User: The surface this antibody Fv covers on cholera enterotoxin subunit B is a face of strands bordered by loops.

Target: MIKLKFGVFFTVLLSSAYAHGTPQNITDLCAEYHNTQIYTLNDKIFSYTESLAGKREMAIITFKNGAIFQVEVPGSQHIDSQKKAIERMKDTLRIAYLTEAKVEKLCVWNNKTPHAIAAISMAN

Starting design: VH: QVQLVQSGAEVKKPGASVKVSCKAFGYTFDFHTVHWVRQAPGQGLEWVGWIIIFNGHTNYAQKFQGRVTMTRDTSISTAYMELSRLRSDDTAVYYCARAGGIDGEQLIWGQGTMVTVSS VL: DIQMTQSPSSVSASVGDRVTIACRASESVNNFLNWYQQRPGKAPQLLIYAASKLKSGVPSRFSGSGSGTDFTLTINSLQPEDFATYYCQQGYGGHGTFGGGTKLEIK

Predicted starting complex, target first:
């Protein structure tokens, strides 16, 4: 009931497990929501683009397999903590891109176009 | 309804170039990747490359490096593939295909464009 | 580039038969493996994505399995409309590479 109540939640999961009542990995976290799915990438981000088109703060990442994902623009449906999490997600993606970090998995909202990042895990 | 409509069949001589167009309908063109795949008569499918529409970045199969150029015009929702220095073994049906962002990496195909290279 | 090896290259079978088609990748593609059906003169059509997930509208007699490097498409109880060429395709390594195809012919 008091778990992730809204349809948008951005996290960075690094193999660490949370205590009682908390998902222990990105796959379990992702499964708690409708309209989500896991992508297993095990690859670095191919490109990162941040756009101000239409007065939006949209970030787009791609992988060398041609996959495209977005970070949603914050809107009125998001509470302040979610808006901060969206900004942290963009920061995380920029750092991952610049450091060529391996993205293990993405949890995405599959009812958005491009699929919108809800959570990311990095390994190595 | 998602649809990709390609330009008509072409007959070319060896050494010429061909440019095939692929017009997209029913989706936000900018937010998808377009693949190009060819099939010689009686042969299997061969991946030529992709273009990320959002930023124009391309990735070509090594076999086509230096002979293929993929571009797009977002104002008319159209992707292009140009293949130069044509030879007879370039005779094939050329398909454009959109990557299915909702369902992962699956491809949604155009109708194909026959390119015939003969002397 | 990731190479995709598909076997057999052709198979003859009768309506009602069960057919299994194999696809092997030269390195892991995780579950980024698609299966396409192509009828003569038509563009390929997606059957299976993410190794095992059926595209909407595909009959349940089709199934996919495998992960990593070894994948299988199974058609249970062949129907007349299933006689076509089948391709696996990986989308993991950036080069959307296809297997060589398996032509399924009526016996």
């Amino acid at each position: 009931m008091i778990k992730l109540k809204f349809g948008v939640f951005f996290t960075v999961l690094l193999s660490s497990a949370y205590a009682h009542g908390t998902p222990q990995n990105i796959t379990d976290l992702c499964a708690e929501y409708h309209n989500t799915q896991i992508y297993t990438l095990n690859d670095k981000i191919f490109s990162y683009t941040e756009s101000l088109a239409g007065k939006r703060e949209m970030a787009i990442i791609t992988f060398k397999n041609g996959a495209i994902f977005q970070v949603e623009v914050p809107g009125s449906q998001h509470i302040d903590s979610q808006k901060k999490a969206i900004e942290r997600m963009k920061d995380t993606l920029r750092i991952a891109y610049l450091t060529e970090a391996k993205v293990e998995k993405l949890c995405v909202w599959n009812n958005k176009t491009p699929h919108a990042i809800a959570a990311i895990s990095m390994a190595n | 309804q998602v649809q990709l409509v390609q330009s008509g069949a072409e007959v070319k001589k060896p050494g010429a170039s061909v440019k095939v167009s692929c017009k997209a309908f029913g989706y936000t063109f900018d937010f998808h990747t377009v693949h190009w795949v060819r099939q010689a008569p009686g042969q299997g499918l061969e991946w030529v490359g992709w273009i990320i529409i959002f930023n124009g970045h391309t990735n070509y199969a090594q076999k086509f490096q230096g002979r293929v150029t993929m571009t797009r015009d977002t104002s008319i929702s159209t992707a292009y593939m140009e293949l130069s220095r044509l030879r007879s073994d370039d005779t094939a049906v050329y398909y454009c295909a959109r990557a299915g962002g909702i369902d992962g990496e699956q491809l949604i195909w155009g109708q194909g464009t026959m390119v015939t290279v003969s002397s | 580039d990731i190479q995709m090896t598909q076997s057999p290259s052709s198979v003859s079978a009768s309506v009602g038969d069960r057919v299994t088609i194999a696809c092997r990748a030269s390195e892991s593609v995780n579950n980024f493996l698609n299966w396409y059906q192509q009828r003569p003169g038509k563009a390929p059509q997606l059957l299976i994505y993410a190794a095992s997930k059926l595209k909407s509208g595909v009959p349940s007699r089709f199934s996919g399995s495998g992960s990593g490097t070894d994948f299988t498409l199974t058609i249970n109880s062949l129907q007349p409309e299933d006689f076509a060429t089948y391709y696996c395709q990986q989308g993991y390594g950036g080069h959307g590479t296809f297997g060589g195809g398996t032509k399924l012919e009526i016996k």

How do they meet?

Expert: The structures and binding effects here all come from computational prediction, not measurement. Numbering runs sequentially along each chain. VH CDR-H2 lies across the strands around target Phe46, Thr49 and Ile60, while CDR-H1 reaches Met58 and Pro114, and CDR-H3 meets Tyr39 and His115. VL covers target Tyr39 through Asn42, plus Asn65.

User: What does VH p.Gly104Leu do in CDR-H3?

Expert: The modelled interaction gets stronger, making this mutant the working design. Glycine grazes target Tyr39, whereas leucine finds no lasting contact. However, VH Asp103 now rests against Tyr39, so leucine may help indirectly by shaping the loop.

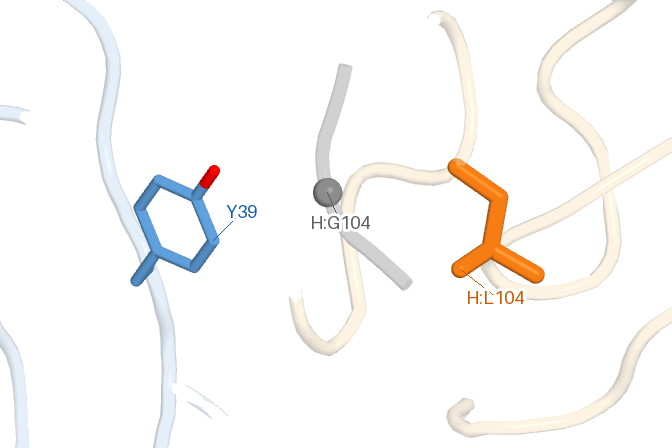
VH p.Gly104Leu near target Tyr39, with the old side chain gray, the new one orange and target residues blue. Each close-up shows one of several predicted models, with close polar atoms joined by dashes; only those that persist from model to model count as bonds in the text.

User: What about VL p.Phe32Val with VL p.Gly91His?

Expert: The predicted effect is negative, so neither is kept. In CDR-L1, phenylalanine sits against target Thr40, which the smaller valine hardly reaches. In CDR-L3, histidine only brushes target Asn65, as glycine does. Lost packing is a plausible cause, but either mutation could contribute.

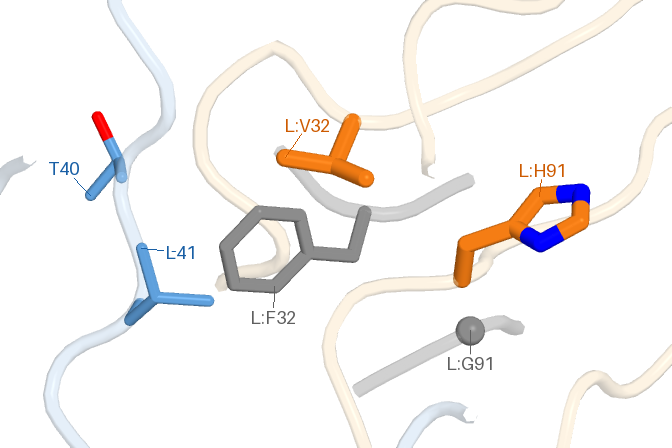
VL p.Phe32Val and p.Gly91His with target Thr40 and Leu41.

User: And VH p.Phe54Ile with VL p.Phe32Trp?

Expert: The modelled interaction gets much weaker, and the working design stands. In CDR-H2, isoleucine only skims target Thr49, Ser51 and Ile60, where phenylalanine presses on Thr49 and Ile60. VH Trp50 and Asn59 also lose hydrogen bonds to the target Lys64 backbone. The VL tryptophan extends packing from target Thr40 to Leu41 and Asn65, and VH Ile52 gains target Phe46, but these apparently cannot compensate.

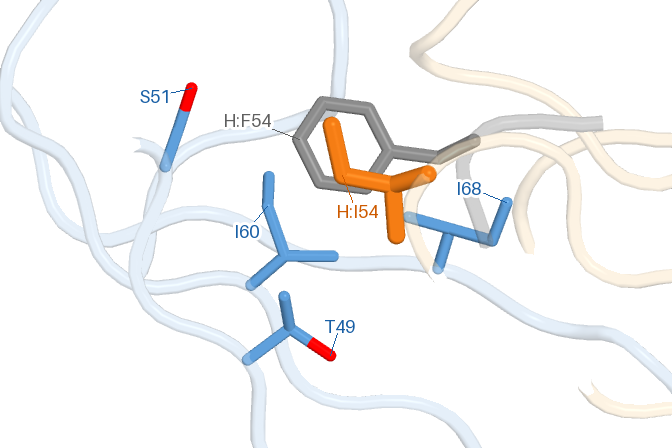
VH p.Phe54Ile with target Thr49, Ser51, Ile60 and Ile68.

User: How do VH p.Phe31Tyr and p.Trp50Tyr fare together?

Expert: Their predicted effect is negative, and both are dropped. In CDR-H1, Tyr31 retains target Met58, Thr113 and Pro114 but loses Arg56. In CDR-H2, Tyr50 adds a hydrogen bond to the target Phe63 backbone but gives up Phe46. That bond may be worth less than tryptophan's broad aromatic contact, though the pair leaves the cause open.

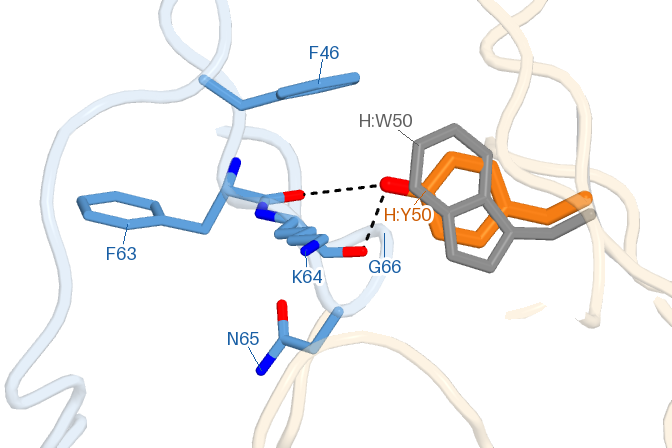
VH p.Trp50Tyr with target Phe46 and Phe63 through Gly66.

User: What does VH p.Phe54Ile do alone?

Expert: It makes the modelled interaction much weaker and is set aside. Phenylalanine lies against target Thr49 and Ile60, while the mutant cannot be placed reliably on the target. This mutation could therefore account for the earlier large loss without the VL tryptophan.

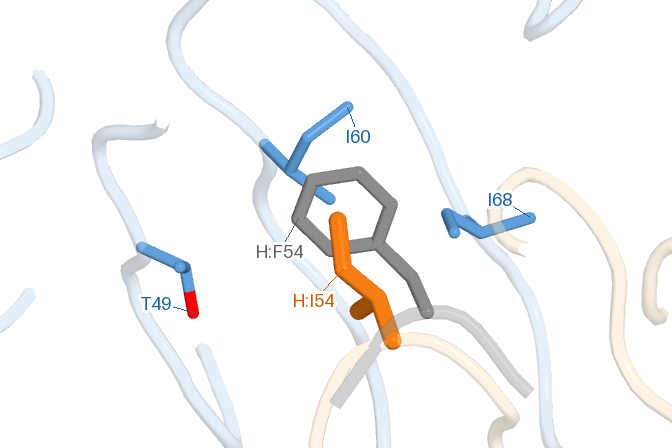
VH p.Phe54Ile with target Thr49, Ile60 and Ile68.

User: And VH p.Gly101Leu, in CDR-H3?

Expert: The predicted effect is strongly negative, so glycine stays. It only grazes target Ala67, yet with leucine no dependable binding arrangement emerges. So light a contact explains little; the loop may need glycine's small size or backbone freedom.

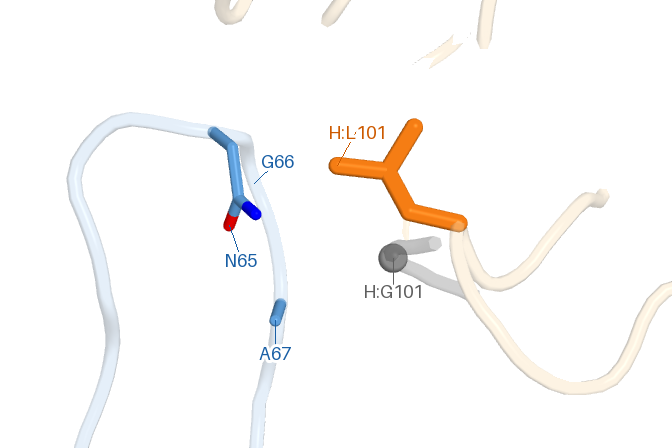
VH p.Gly101Leu with target Asn65, Gly66 and Ala67.

User: What happens with VH p.Phe54Val?

Expert: This mutant has a much weaker modelled interaction and is discarded. The ring that covers target Thr49 and Ile60 is gone, and the binder's placement becomes uncertain. Valine and isoleucine are both hydrophobic, which suggests that this patch also needs phenylalanine's reach and flat shape.

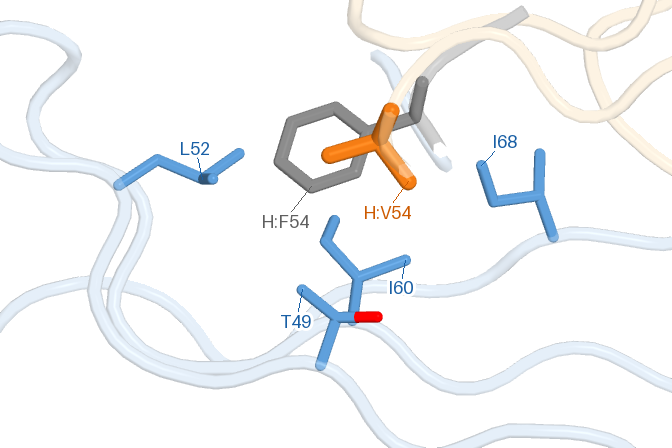
VH p.Phe54Val with target Thr49, Leu52, Ile60 and Ile68.

User: How about VH p.Asn55Tyr with p.Asn59Ser, both in CDR-H2?

Expert: A large negative effect is predicted, so both asparagines remain. VH Asn55 hydrogen-bonds to target Ser47, and VH Asn59 to the target Lys64 backbone, whereas the mutant has no convincing fit. Tyrosine may be too bulky, or serine too short, to preserve those bonds.

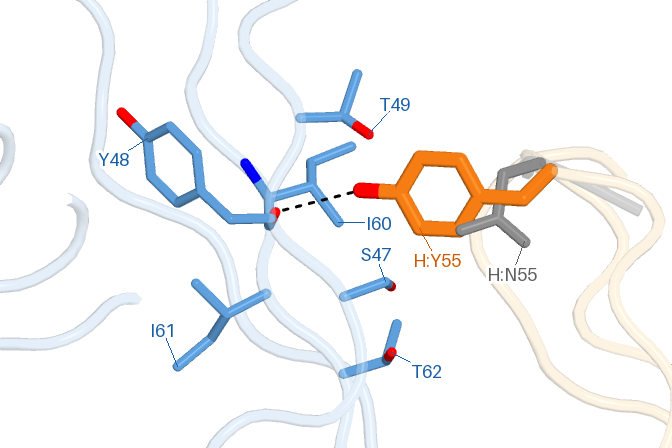
VH p.Asn55Tyr with target Ser47, Thr49, Ile60 and Thr62.

User: What follows from VH p.His57Leu with VL p.Phe32Trp?

Expert: The modelled interaction strengthens, and both join the working design. VL Trp32 replaces packing against target Thr40 with a hydrogen bond to its backbone and leans on Leu41. Unlike phenylalanine, tryptophan has a ring NH to donate. In CDR-H2, Leu57 only brushes target Phe46 and Ser47, where histidine rests on Phe46. VH Asn55 gains target Thr49, while VH Asn59 loses its backbone bond. Tryptophan's contacts look useful, but neither mutation is isolated.

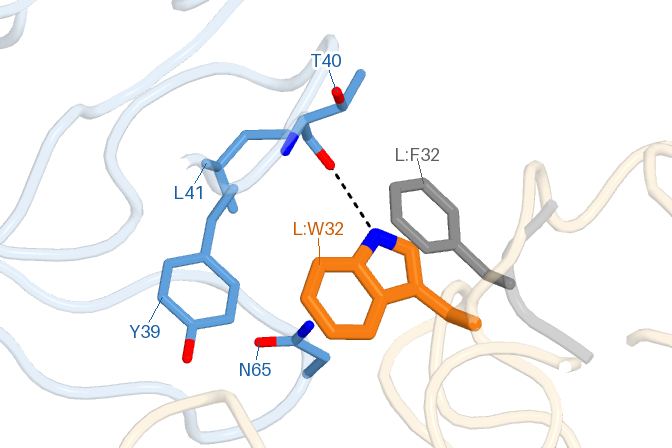
VL p.Phe32Trp with target Tyr39, Thr40, Leu41 and Asn65.

User: And VH p.Ile102Val, in CDR-H3?

Expert: The predicted effect is about neutral, so isoleucine stays. Both side chains sit against target Tyr39, suggesting that isoleucine's extra carbon adds little. VH Asn55 loses its packing against target Thr49 without evident cost.

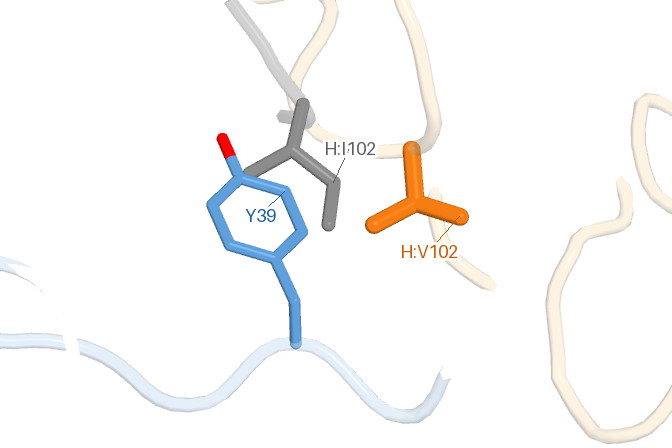
VH p.Ile102Val near target Tyr39, with the old binder overlaid on the new pose.

User: What does VH p.Gly101Leu do in this working design?

Expert: The modelled interaction gets weaker, and glycine is retained. Leucine trades a faint touch on target Ala67 for packing against Asn65, and VH Leu57 settles onto target Phe46. These added contacts do not explain the loss, which may again reflect strain in the loop.

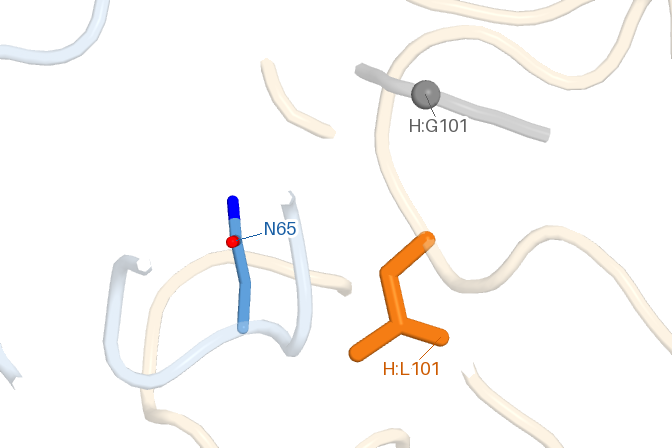
VH p.Gly101Leu near target Asn65, with the old binder overlaid on the new pose.

User: What about VH p.Asn59Gly with VL p.Tyr92Arg?

Expert: Together they have a strongly negative predicted effect, and neither carries forward. Glycine loses asparagine's light contact with target Lys64. In CDR-L3, tyrosine skims target Leu41, Asn42 and Lys64, while arginine skims only Asn42. Such small contact changes leave the size of the loss unexplained.

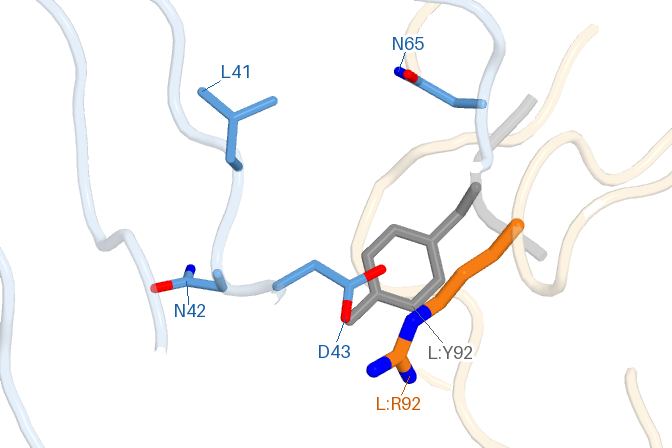
VL p.Tyr92Arg with target Leu41, Asn42, Asp43 and Asn65.

User: And VL p.Asn30Val with VL p.Gly93Ile?

Expert: The pair weakens the modelled interaction, leaving the working design unchanged. CDR-L1 Asn30 brushes target Leu41 and Asn42, and CDR-L3 Gly93 brushes target Lys64, but neither replacement holds a contact. VH Asn55 also slips off target Thr49. The added hydrophobic bulk seems to find no partner.

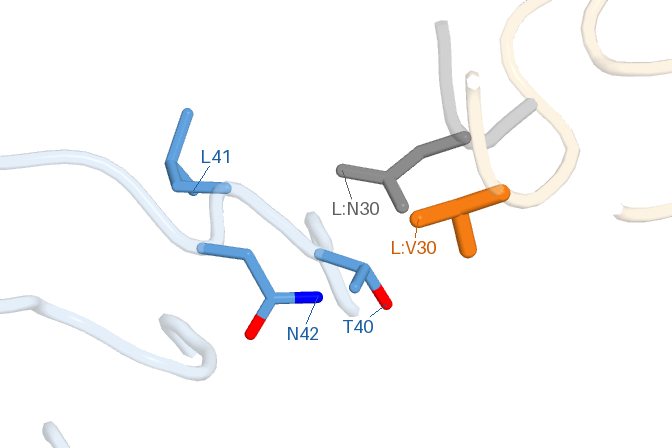
VL p.Asn30Val with target Thr40, Leu41 and Asn42.

User: How does VH p.Ile102Trp with VL p.Asn30Ile fare?

Expert: The predicted effect is positive, and this mutant becomes the working design. VH Trp102 rests on target Asn65 instead of Tyr39, while VL Ile30 turns glancing contacts into packing against target Thr40 and Asn42. VL Trp32 gains target Tyr39, VH Leu57 gains target Phe46, and VH Asn59 recovers its backbone bond, though VH Asn55 loses packing against target Thr49. The new side chains may fill the interface better, but their contributions cannot be separated.

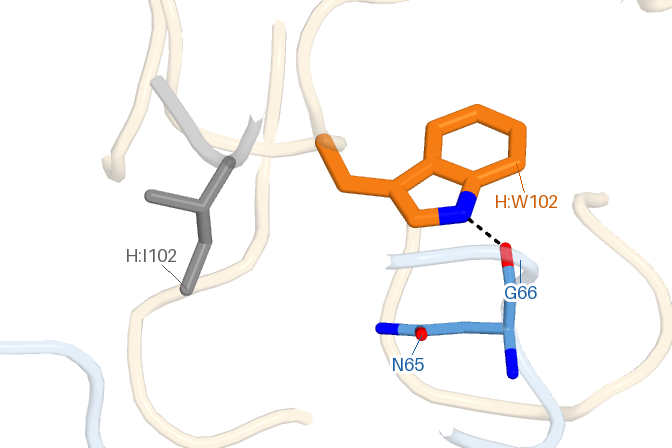
VH p.Ile102Trp near target Asn65 and Gly66, with the old binder overlaid on the new pose.

User: What about VH p.Phe54Leu with VL p.Tyr92Asp?

Expert: The modelled interaction becomes much weaker, so both are rejected. VH Phe54 now spans target Thr49, Arg56, Met58 and Ile60, and VL Tyr92 hydrogen-bonds to the backbone of target Leu41 and Asn42. The mutant cannot be positioned with confidence, and losing either aromatic residue could be responsible.

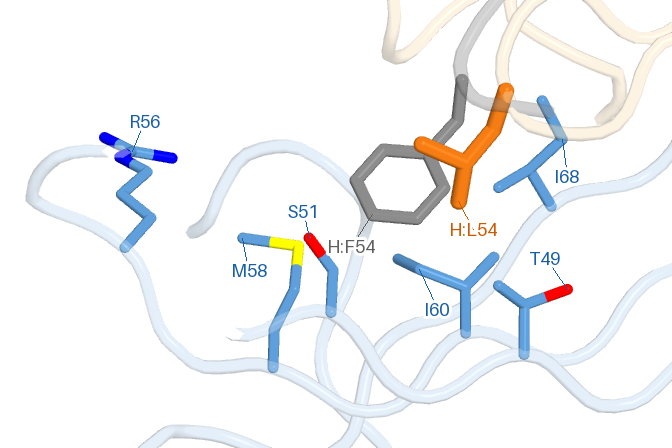
VH p.Phe54Leu with target Thr49, Arg56, Met58 and Ile60.

User: Which design is best overall?

Expert: It carries VH p.His57Leu, p.Ile102Trp and p.Gly104Leu with VL p.Asn30Ile and p.Phe32Trp. Its interface is confidently predicted, and its modelled interaction is much stronger than the starting design's.

Final design: VH: QVQLVQSGAEVKKPGASVKVSCKAFGYTFDFHTVHWVRQAPGQGLEWVGWIIIFNGLTNYAQKFQGRVTMTRDTSISTAYMELSRLRSDDTAVYYCARAGGWDLEQLIWGQGTMVTVSS VL: DIQMTQSPSSVSASVGDRVTIACRASESVINWLNWYQQRPGKAPQLLIYAASKLKSGVPSRFSGSGSGTDFTLTINSLQPEDFATYYCQQGYGGHGTFGGGTKLEIK

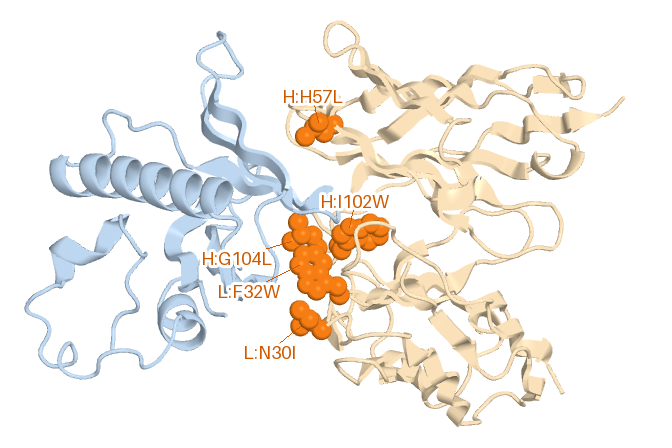
The whole final complex, with the target pale blue, the binder pale orange and side chains that differ from the start as orange spheres.

User: What does this target want from a binder?

Expert: Most clearly, the predictions favor an aromatic ring at VH 54, over target Thr49 and Ile60. Around it, the favored design has VH Trp50 against target Phe46, VH Phe31 against target Met58 and Pro114, and hydrogen-bonding asparagines at VH 55 and 59, though that evidence comes from paired mutations.

In CDR-H3, the predictions favor glycine at 101 and leucine at 104. With the same caution about pairs, they favor VH Leu57 and Trp102 for packing, and VL Ile30, Trp32 and Tyr92 to supply nonpolar surface and hydrogen bonds along target Tyr39 through Asn42.

They argue against isoleucine or valine at VH 54 and bulk at VH 101, and more tentatively against a small side chain at VL 32 or a charge at VL 92.